User: Which surface of the target, a VOC domain-containing protein, does this nanobody cover?

Target: MAAPFRKLEYLYVGTSDFERDLAYYRDVLKAELVWNLTGFGAHVAAFKVGLGPLLLIADHRPAPSCMPVYAVEDLDAAVRALKKRGWKPHGGRIEIPNGPCQPFEDPSGNRFAIFENVRPNVFR

Starting nanobody: EVQLVESGGGLVQAGESLRLSCAASGSEFEIFAMGWYRQPPGKQREGVAAIRDDGSIEYAESVKGRFAISKANAKNTVYLQMNSLRPEDTAVYYCKVIEEPGWYWGQGTQVTVSS

Structure prediction before any mutation:
């Protein structure tokens, strides 16, 4: 089976000062704010910076850090196929607004996630 | 994998109190925040209260002064003290734990407040 990764949807970036960095992306980079999730416990904002994945700034992520998040068509199938090849998840499966999500690390400790987009219009 | 154990729900009369608890175990990441959301019958899930690792606290306006969130010095346990309960507080209450890569939801506990 070929690699299950379809599209790089998000770059999930840590911020040490959410309001400062929100203003930086908006005013200095002139990025388009797509959504701003002001929930209890954490702040996350998504920007369109150019053609490509949305860039998410989040105060619950380490700063600095950047975690690529890839869409897959079927998370259960992707995880099963990857495990047969020696891939390991990093931590348990989580839920993001779009759907189920599984973080992992490469052998060097770089963090990634894969998710199944079962709610593609959750922010629209 | 994070496991959440919620307790403390039930049926009470208006004006009474309940205390919810949620214990998180199995975390491989630093817990950034813990808190509570609720889903009233026929409505969307809404935030209730949260406490961050730096001790800062946020409450929904509808519960300020009646609900108190706290975190035990033991490990990774959050409490919601719900005083002066009203029928409109009737909902399934969900524990939410925010970790570095994302978040987890509890299975929910029913709180029913009758008049």
């Amino acid at each position: 089976m070929a690699a299950p990764f379809r599209k790089l949807e998000y770059l999930y970036v840590g911020t040490s000062d959410f309001e400062r960095d929100l203003a930086y992306y908006r005013d200095v980079l002139k990025a388009e704010l797509v959504w701003n999730l002001t929930g209890f416990g954490a702040h996350v904002a998504a920007f369109k910076v150019g053609l490509g994945p949305l860039l998410l700034i989040a105060d619950h992520r380490p700063a600095p850090s950047c975690m690529p998040v890839y869409a897959v068509e079927d998370l259960d199938a992707a995880v099963r196929a990857l495990k047969k090849r020696g891939w390991k998840p990093h931590g348990g499966r989580i839920e993001i607004p779009n759907g189920p999500c599984q973080p992992f690390e490469d052998p060097s400790g770089n963090r990634f996630a894969i998710f199944e987009n079962v709610r593609p219009n959750v922010f629209r | 994998e994070v496991q959440l154990v919620e307790s403390g729900g039930g049926l009470v009369q208006a004006g009474e109190s309940l205390r919810l608890s949620c214990a998180a175990s199995g975390s491989e990441f630093e817990i950034f925040a813990m808190g509570w959301y609720r889903q009233p019958p026929g409505k969307q899930r809404e935030g209730v209260a949260a406490i961050r690792d730096d001790g800062s606290i946020e409450y929904a306006e509808s519960v300020k002064g009646r609900f108190a969130i706290s975190k035990a010095n033991a490990k990774n346990t959050v409490y919601l003290q719900m005083n002066s309960l009203r029928p409109e507080d009737t909902a399934v209450y969900y524990c939410k734990v925010i970790e570095e890569p994302g978040w987890y939801w509890g299975q929910g506990t029913q709180v029913t407040v009758s008049s």

Expert: It covers the target's loop around F40 and G41, the stretch from D59 to P62, and H90 through P97, along with nearby P103 and R111. Numbering runs sequentially along each chain, with no antibody scheme. All structures and effects on binding here are computed, from a prediction model's assessment of the interface, and none is measured. Each trial is compared with the reference, the best design so far.

User: What does G102→N do in the binder's CDR3?

Expert: The modelled interaction gets much weaker. Glycine only grazes the target's H60 and I94, and the variant has no reliable pose. The loop may need glycine's small size or backbone freedom.

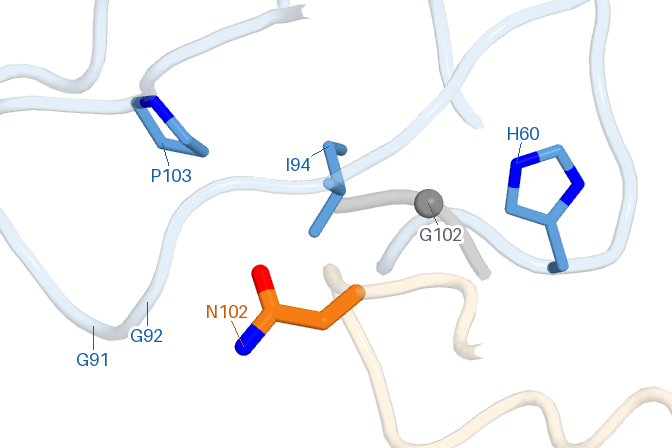
G102→N near target H60 and I94, with the old side chain gray, the new one orange and target residues blue. Here and below, any dashes link polar atoms that lie close in one sampled model; the description keeps to bonds found in a majority of the models.

User: And its neighbour, W103→V?

Expert: It ranks far lower. Tryptophan hydrogen-bonds to the backbone of target E95 and lies against target P97. With valine the model cannot settle on a complex, perhaps because this design relies on the ring.

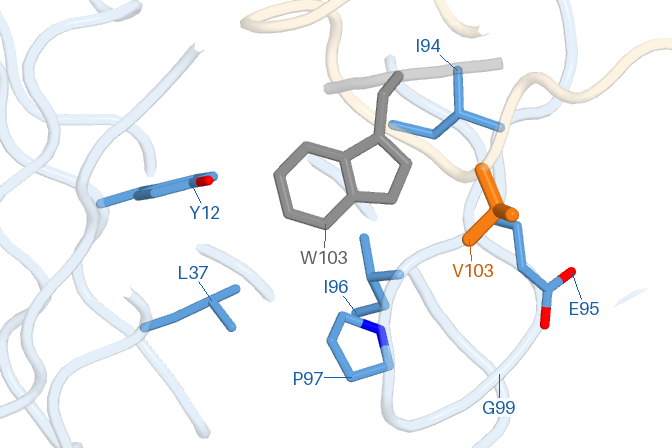
W103→V beside target E95 and P97.

User: What about F32→G in CDR1, Y59→N in CDR2 and G102→I?

Expert: This is a far poorer predicted binder, with no dependable placement. Binder F32 covers the target's G41, A42, D59 and H60, which glycine could hardly do, while binder Y59 only brushes target F40. Replacing G102 is also suspect, so the blame cannot be assigned.

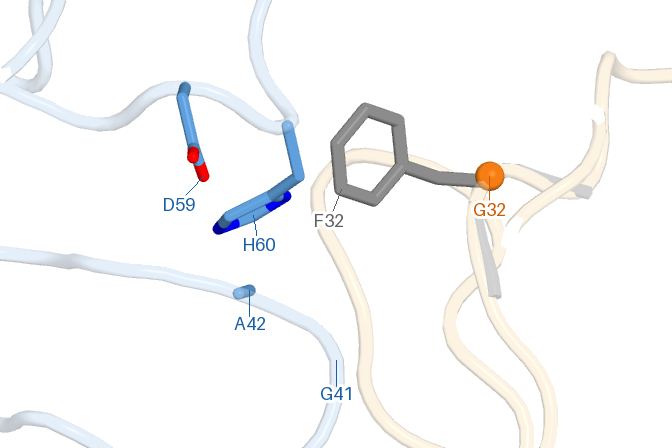
F32→G with target G41, A42, D59 and H60.

User: How does W103→Y compare?

Expert: The ranking stays about level, and the reference is unchanged. Tyrosine gives up the contacts with target E95 and P97 and rests against target H60, so another aromatic ring can apparently find a different partner.

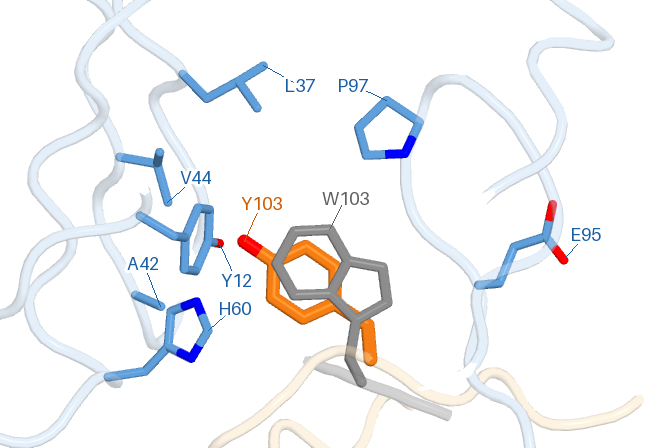
W103→Y among target H60, E95 and P97.

User: What happens with E28→Y and F32→L in CDR1, plus Y59→I?

Expert: They are predicted to weaken binding sharply, and no convincing pose emerges. Binder E28 can no longer offer its carboxylate to the backbone of target G91, and leucine lacks the flat face that F32 presents to target H60. Neither effect is isolated.

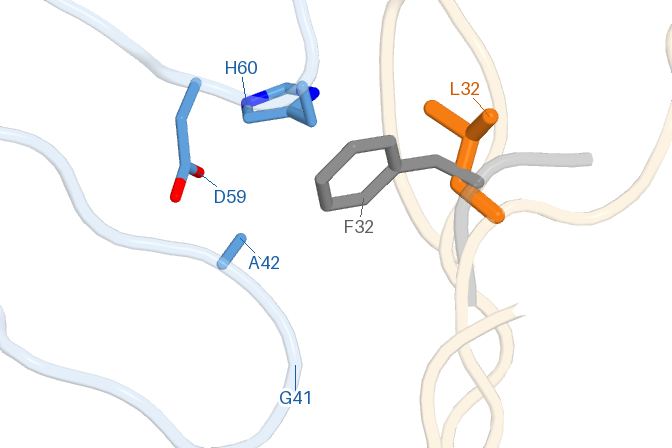
F32→L near target G41, D59 and H60.

User: And A33→G, R52→K and E100→G, one in each CDR?

Expert: The design drops far down the ranking, with its placement uncertain. In the reference, binder A33 and R52 touch target G41, R52 pairs with target D59, and binder E100 forms salt bridges with target R61 and R111. Lysine keeps its charge, so the missing acid is a plausible cause, though two new glycines could also loosen the loops.

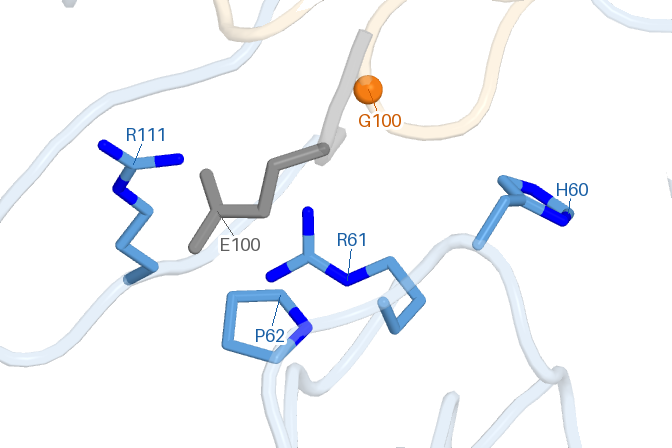
E100→G beside target R61, P62 and R111.

User: What do F29→Y, F32→H and P101→N do?

Expert: The modelled interaction gets stronger, and this becomes the reference. In CDR1, Y29 keeps the packing on target H90, adds a hydrogen bond to it and reaches target R111. Binder H32 stays against target H60 and hydrogen-bonds to the backbone of target G41. In CDR3, N101 still touches target P103 and gains hydrogen bonds to target R61 and R111, although binder E100 loses its salt bridge to R61. Polar groups seem to suit these polar surroundings, but the credit is shared.

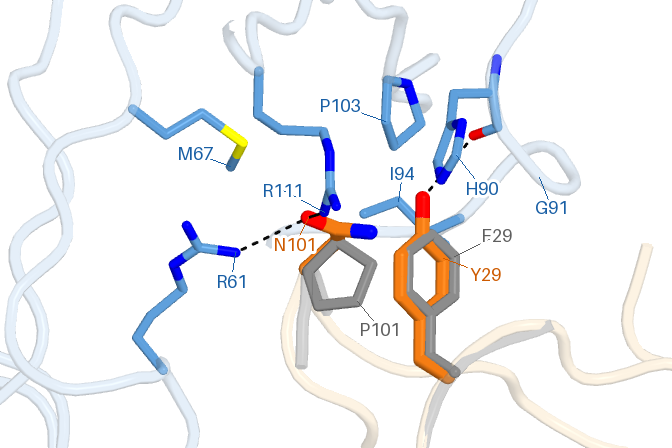
P101→N and F29→Y with target R61, H90, P103 and R111.

User: What about E28→L, E99→D and W103→F?

Expert: This is a better predicted binder, and all three carry forward. Binder L28 has no lasting contact, but neighbouring S27 and Y29 now meet target G91, while Y29 loses its bond to target H90 and its contact with R111. Binder D99 keeps the backbone bond to target H60. Binder F103 moves from target I96 and P97 to A42 and H60, retaining a backbone-to-backbone bond with target E95. The smaller ring may fit better there, though no mutation is tested alone.

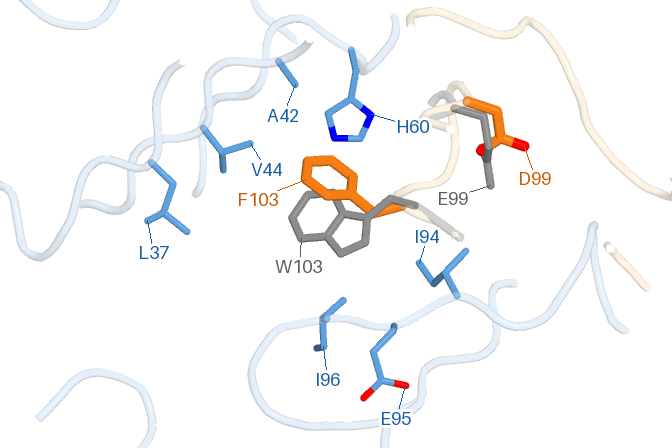
W103→F and E99→D near target A42, H60 and E95.

User: How do Y29→G, Y59→F and E100→D fare?

Expert: Predicted binding is essentially unchanged, so the reference stays. Binder D100 preserves the backbone bond to target R61 and the salt bridge to R111, suggesting that a shorter acid suffices. Binder F59 remains peripheral. Glycine gives up the packing on target H90 and G91, so the ring at binder position 29 looks dispensable in this combination.

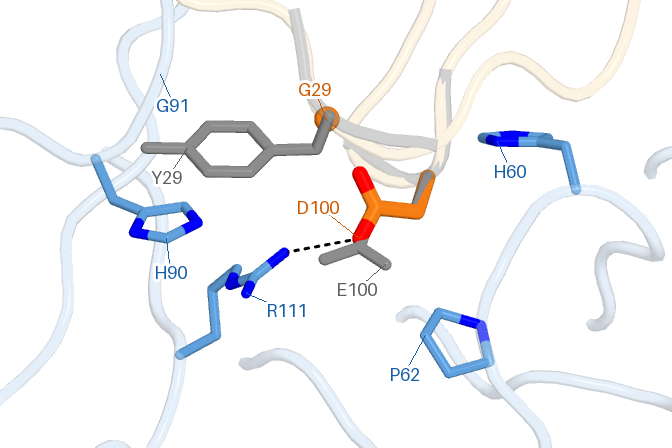
E100→D and Y29→G with target P62, H90, G91 and R111.

User: And A50→S in CDR2, with Y59→D and F103→V?

Expert: These rank about the same and are not kept. Binder S50 stays against target F40 and adds a hydrogen bond to the backbone of target G41, while the new aspartate hardly reaches F40. Binder V103 loses the ring's packing but keeps the backbone bond to target E95. Valine alone was very costly in the starting design, so the accompanying or earlier mutations may compensate.

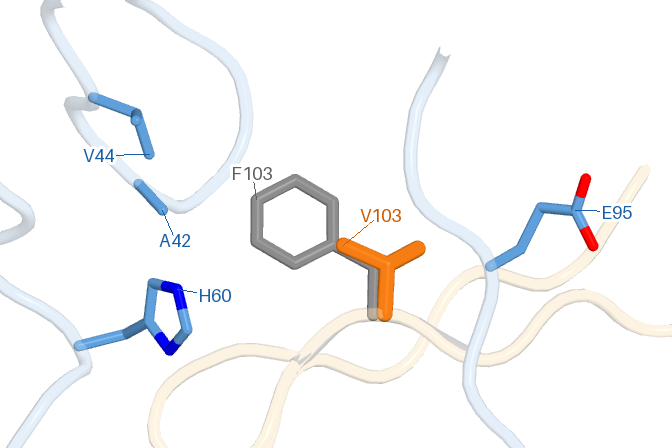
F103→V near target A42, H60 and E95.

User: What follows from I98→E, E100→R and Y104→F, all in CDR3?

Expert: The modelled interaction becomes far weaker, without a trustworthy pose. A charge replaces the isoleucine that sits on target G41, A42 and H60, and arginine replaces the acid facing target R111, where it could be repelled. Binder Y104, which lies along target G92 to I94, loses only its hydroxyl. The charge changes seem the likelier causes.

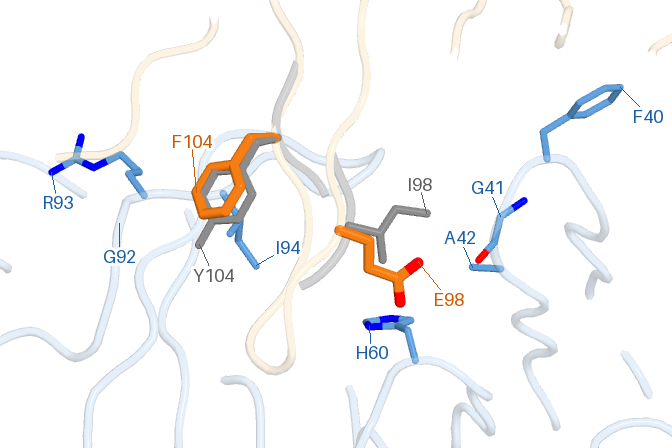
Y104→F and I98→E with target G41, A42, H60 and I94.

User: What about H32→L, E100→Q and F103→K?

Expert: They rank much lower, and the model finds no clear binding arrangement. Leucine cannot make histidine's bond to target G41, glutamine cannot form a salt bridge with target R111, and lysine brings a charge where a ring met target A42 and H60. Any of these could contribute.

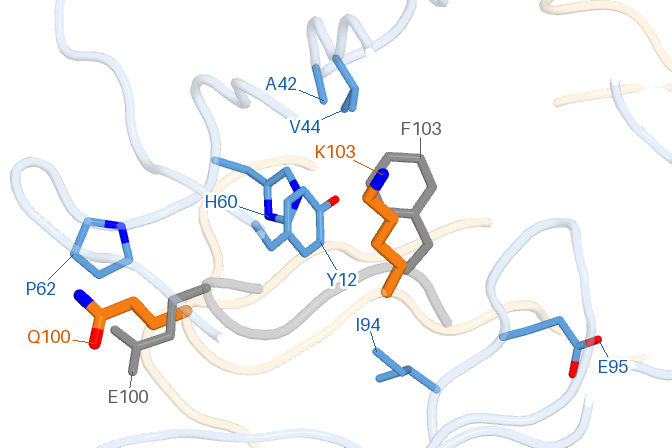
E100→Q and F103→K near target A42, H60 and P62.

User: What does I98→R do alone?

Expert: It is predicted to weaken binding greatly, leaving no credible pose. Isoleucine fits against the target's G41, A42 and H60, and a long, charged side chain probably cannot occupy that space. This also fits the earlier result with glutamate here.

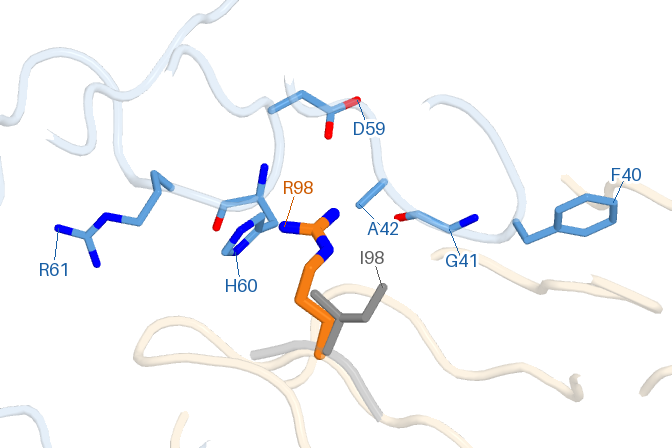
I98→R among target G41, A42 and H60.

User: And G102→P?

Expert: Proline makes a much poorer predicted binder, with no well-defined complex. Glycine's faint contacts with target H60 and I94 explain little. Since asparagine is also very costly, the CDR3 turn may need a backbone shape that glycine adopts most easily.

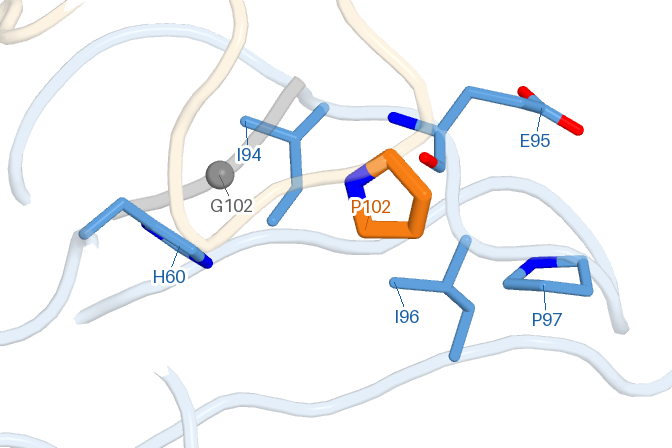
G102→P near target H60, I94 and E95.

User: How do A50→I, E100→D and F103→Y work together?

Expert: The ranking falls steeply and the pose becomes unreliable. Binder D100 and Y103 were each tolerated in other combinations, which casts suspicion on position 50. Alanine and serine both fit against target F40, whereas branched isoleucine may crowd it.

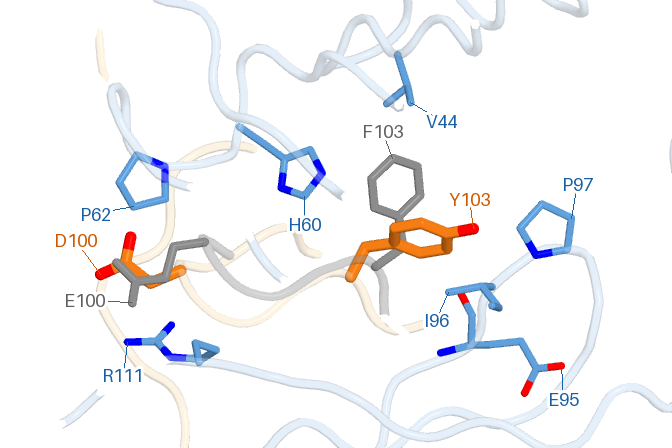
F103→Y and E100→D with target H60, E95 and R111.

User: What about E30→G in CDR1?

Expert: It ranks higher and becomes the reference. Neither residue holds a steady contact with the target. Elsewhere, binder V2 now touches target G92, and binder Y104 hydrogen-bonds to that residue's backbone. The effect seems indirect, perhaps through added flexibility or the removed charge.

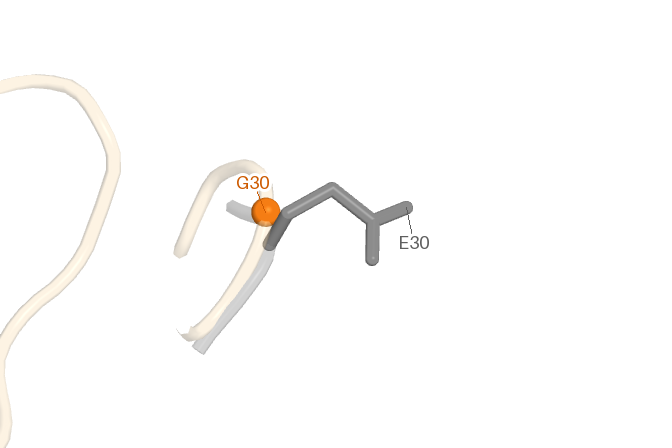
E30→G, with no target residue close enough to draw.

User: And Y59→L, G102→F and F103→L?

Expert: The modelled interaction gets much weaker. Binder F102 does reach a largely hydrophobic patch including target Y12, M67, I94 and I96. However, binder L103 keeps only the contact with target H60, losing A42 and the backbone bond to E95, while L59 stays marginal. The new packing may come at the cost of a distorted loop, though the mutations are not separated.

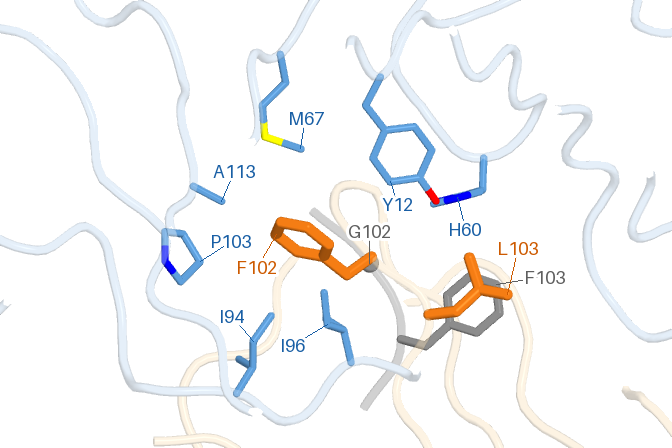
F103→L and G102→F among target Y12, H60, M67 and I94.

User: Which design comes out best overall?

Expert: The one carrying E28→L, F29→Y, E30→G, F32→H, E99→D, P101→N and W103→F. It ranks far above the start, and its predicted interface is moderately confident.

Final nanobody: EVQLVESGGGLVQAGESLRLSCAASGSLYGIHAMGWYRQPPGKQREGVAAIRDDGSIEYAESVKGRFAISKANAKNTVYLQMNSLRPEDTAVYYCKVIDENGFYWGQGTQVTVSS

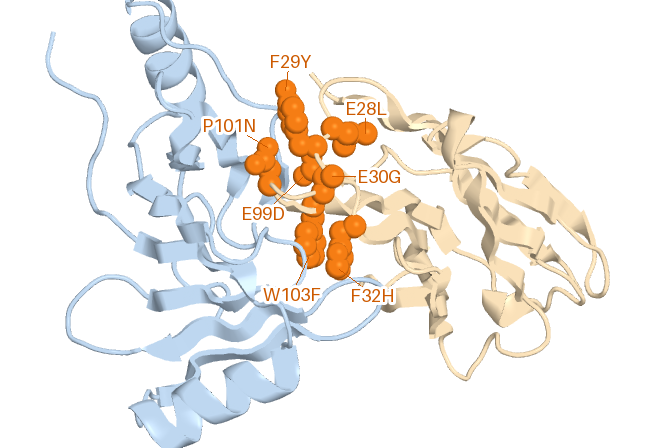
The final complex, with the target pale blue, the binder pale orange and side chains that differ from the start as orange spheres.

User: So what does this target want from a binder?

Expert: The predictions favor a CDR3 with hydrophobic I98 against target G41, A42 and H60, an acid at 100 facing target R111, and glycine at 102. Binder position 103 does best with a ring, although valine passes in one combination. Binder N101 and H32 supply hydrogen bonds in the best design, with their individual value unresolved. Around target F40, a small side chain at binder position 50 is favored. Binder R52 pairs with target D59 and binder Y104 lies along target G92 to I94, though neither is tested alone. Away from the contacts, glycine at binder position 30 helps.

The predictions argue most clearly against replacing binder G102 or putting a charge at 98. Less directly, they disfavor losing the acid at 100, losing the ring at 32 and adding bulk at 50.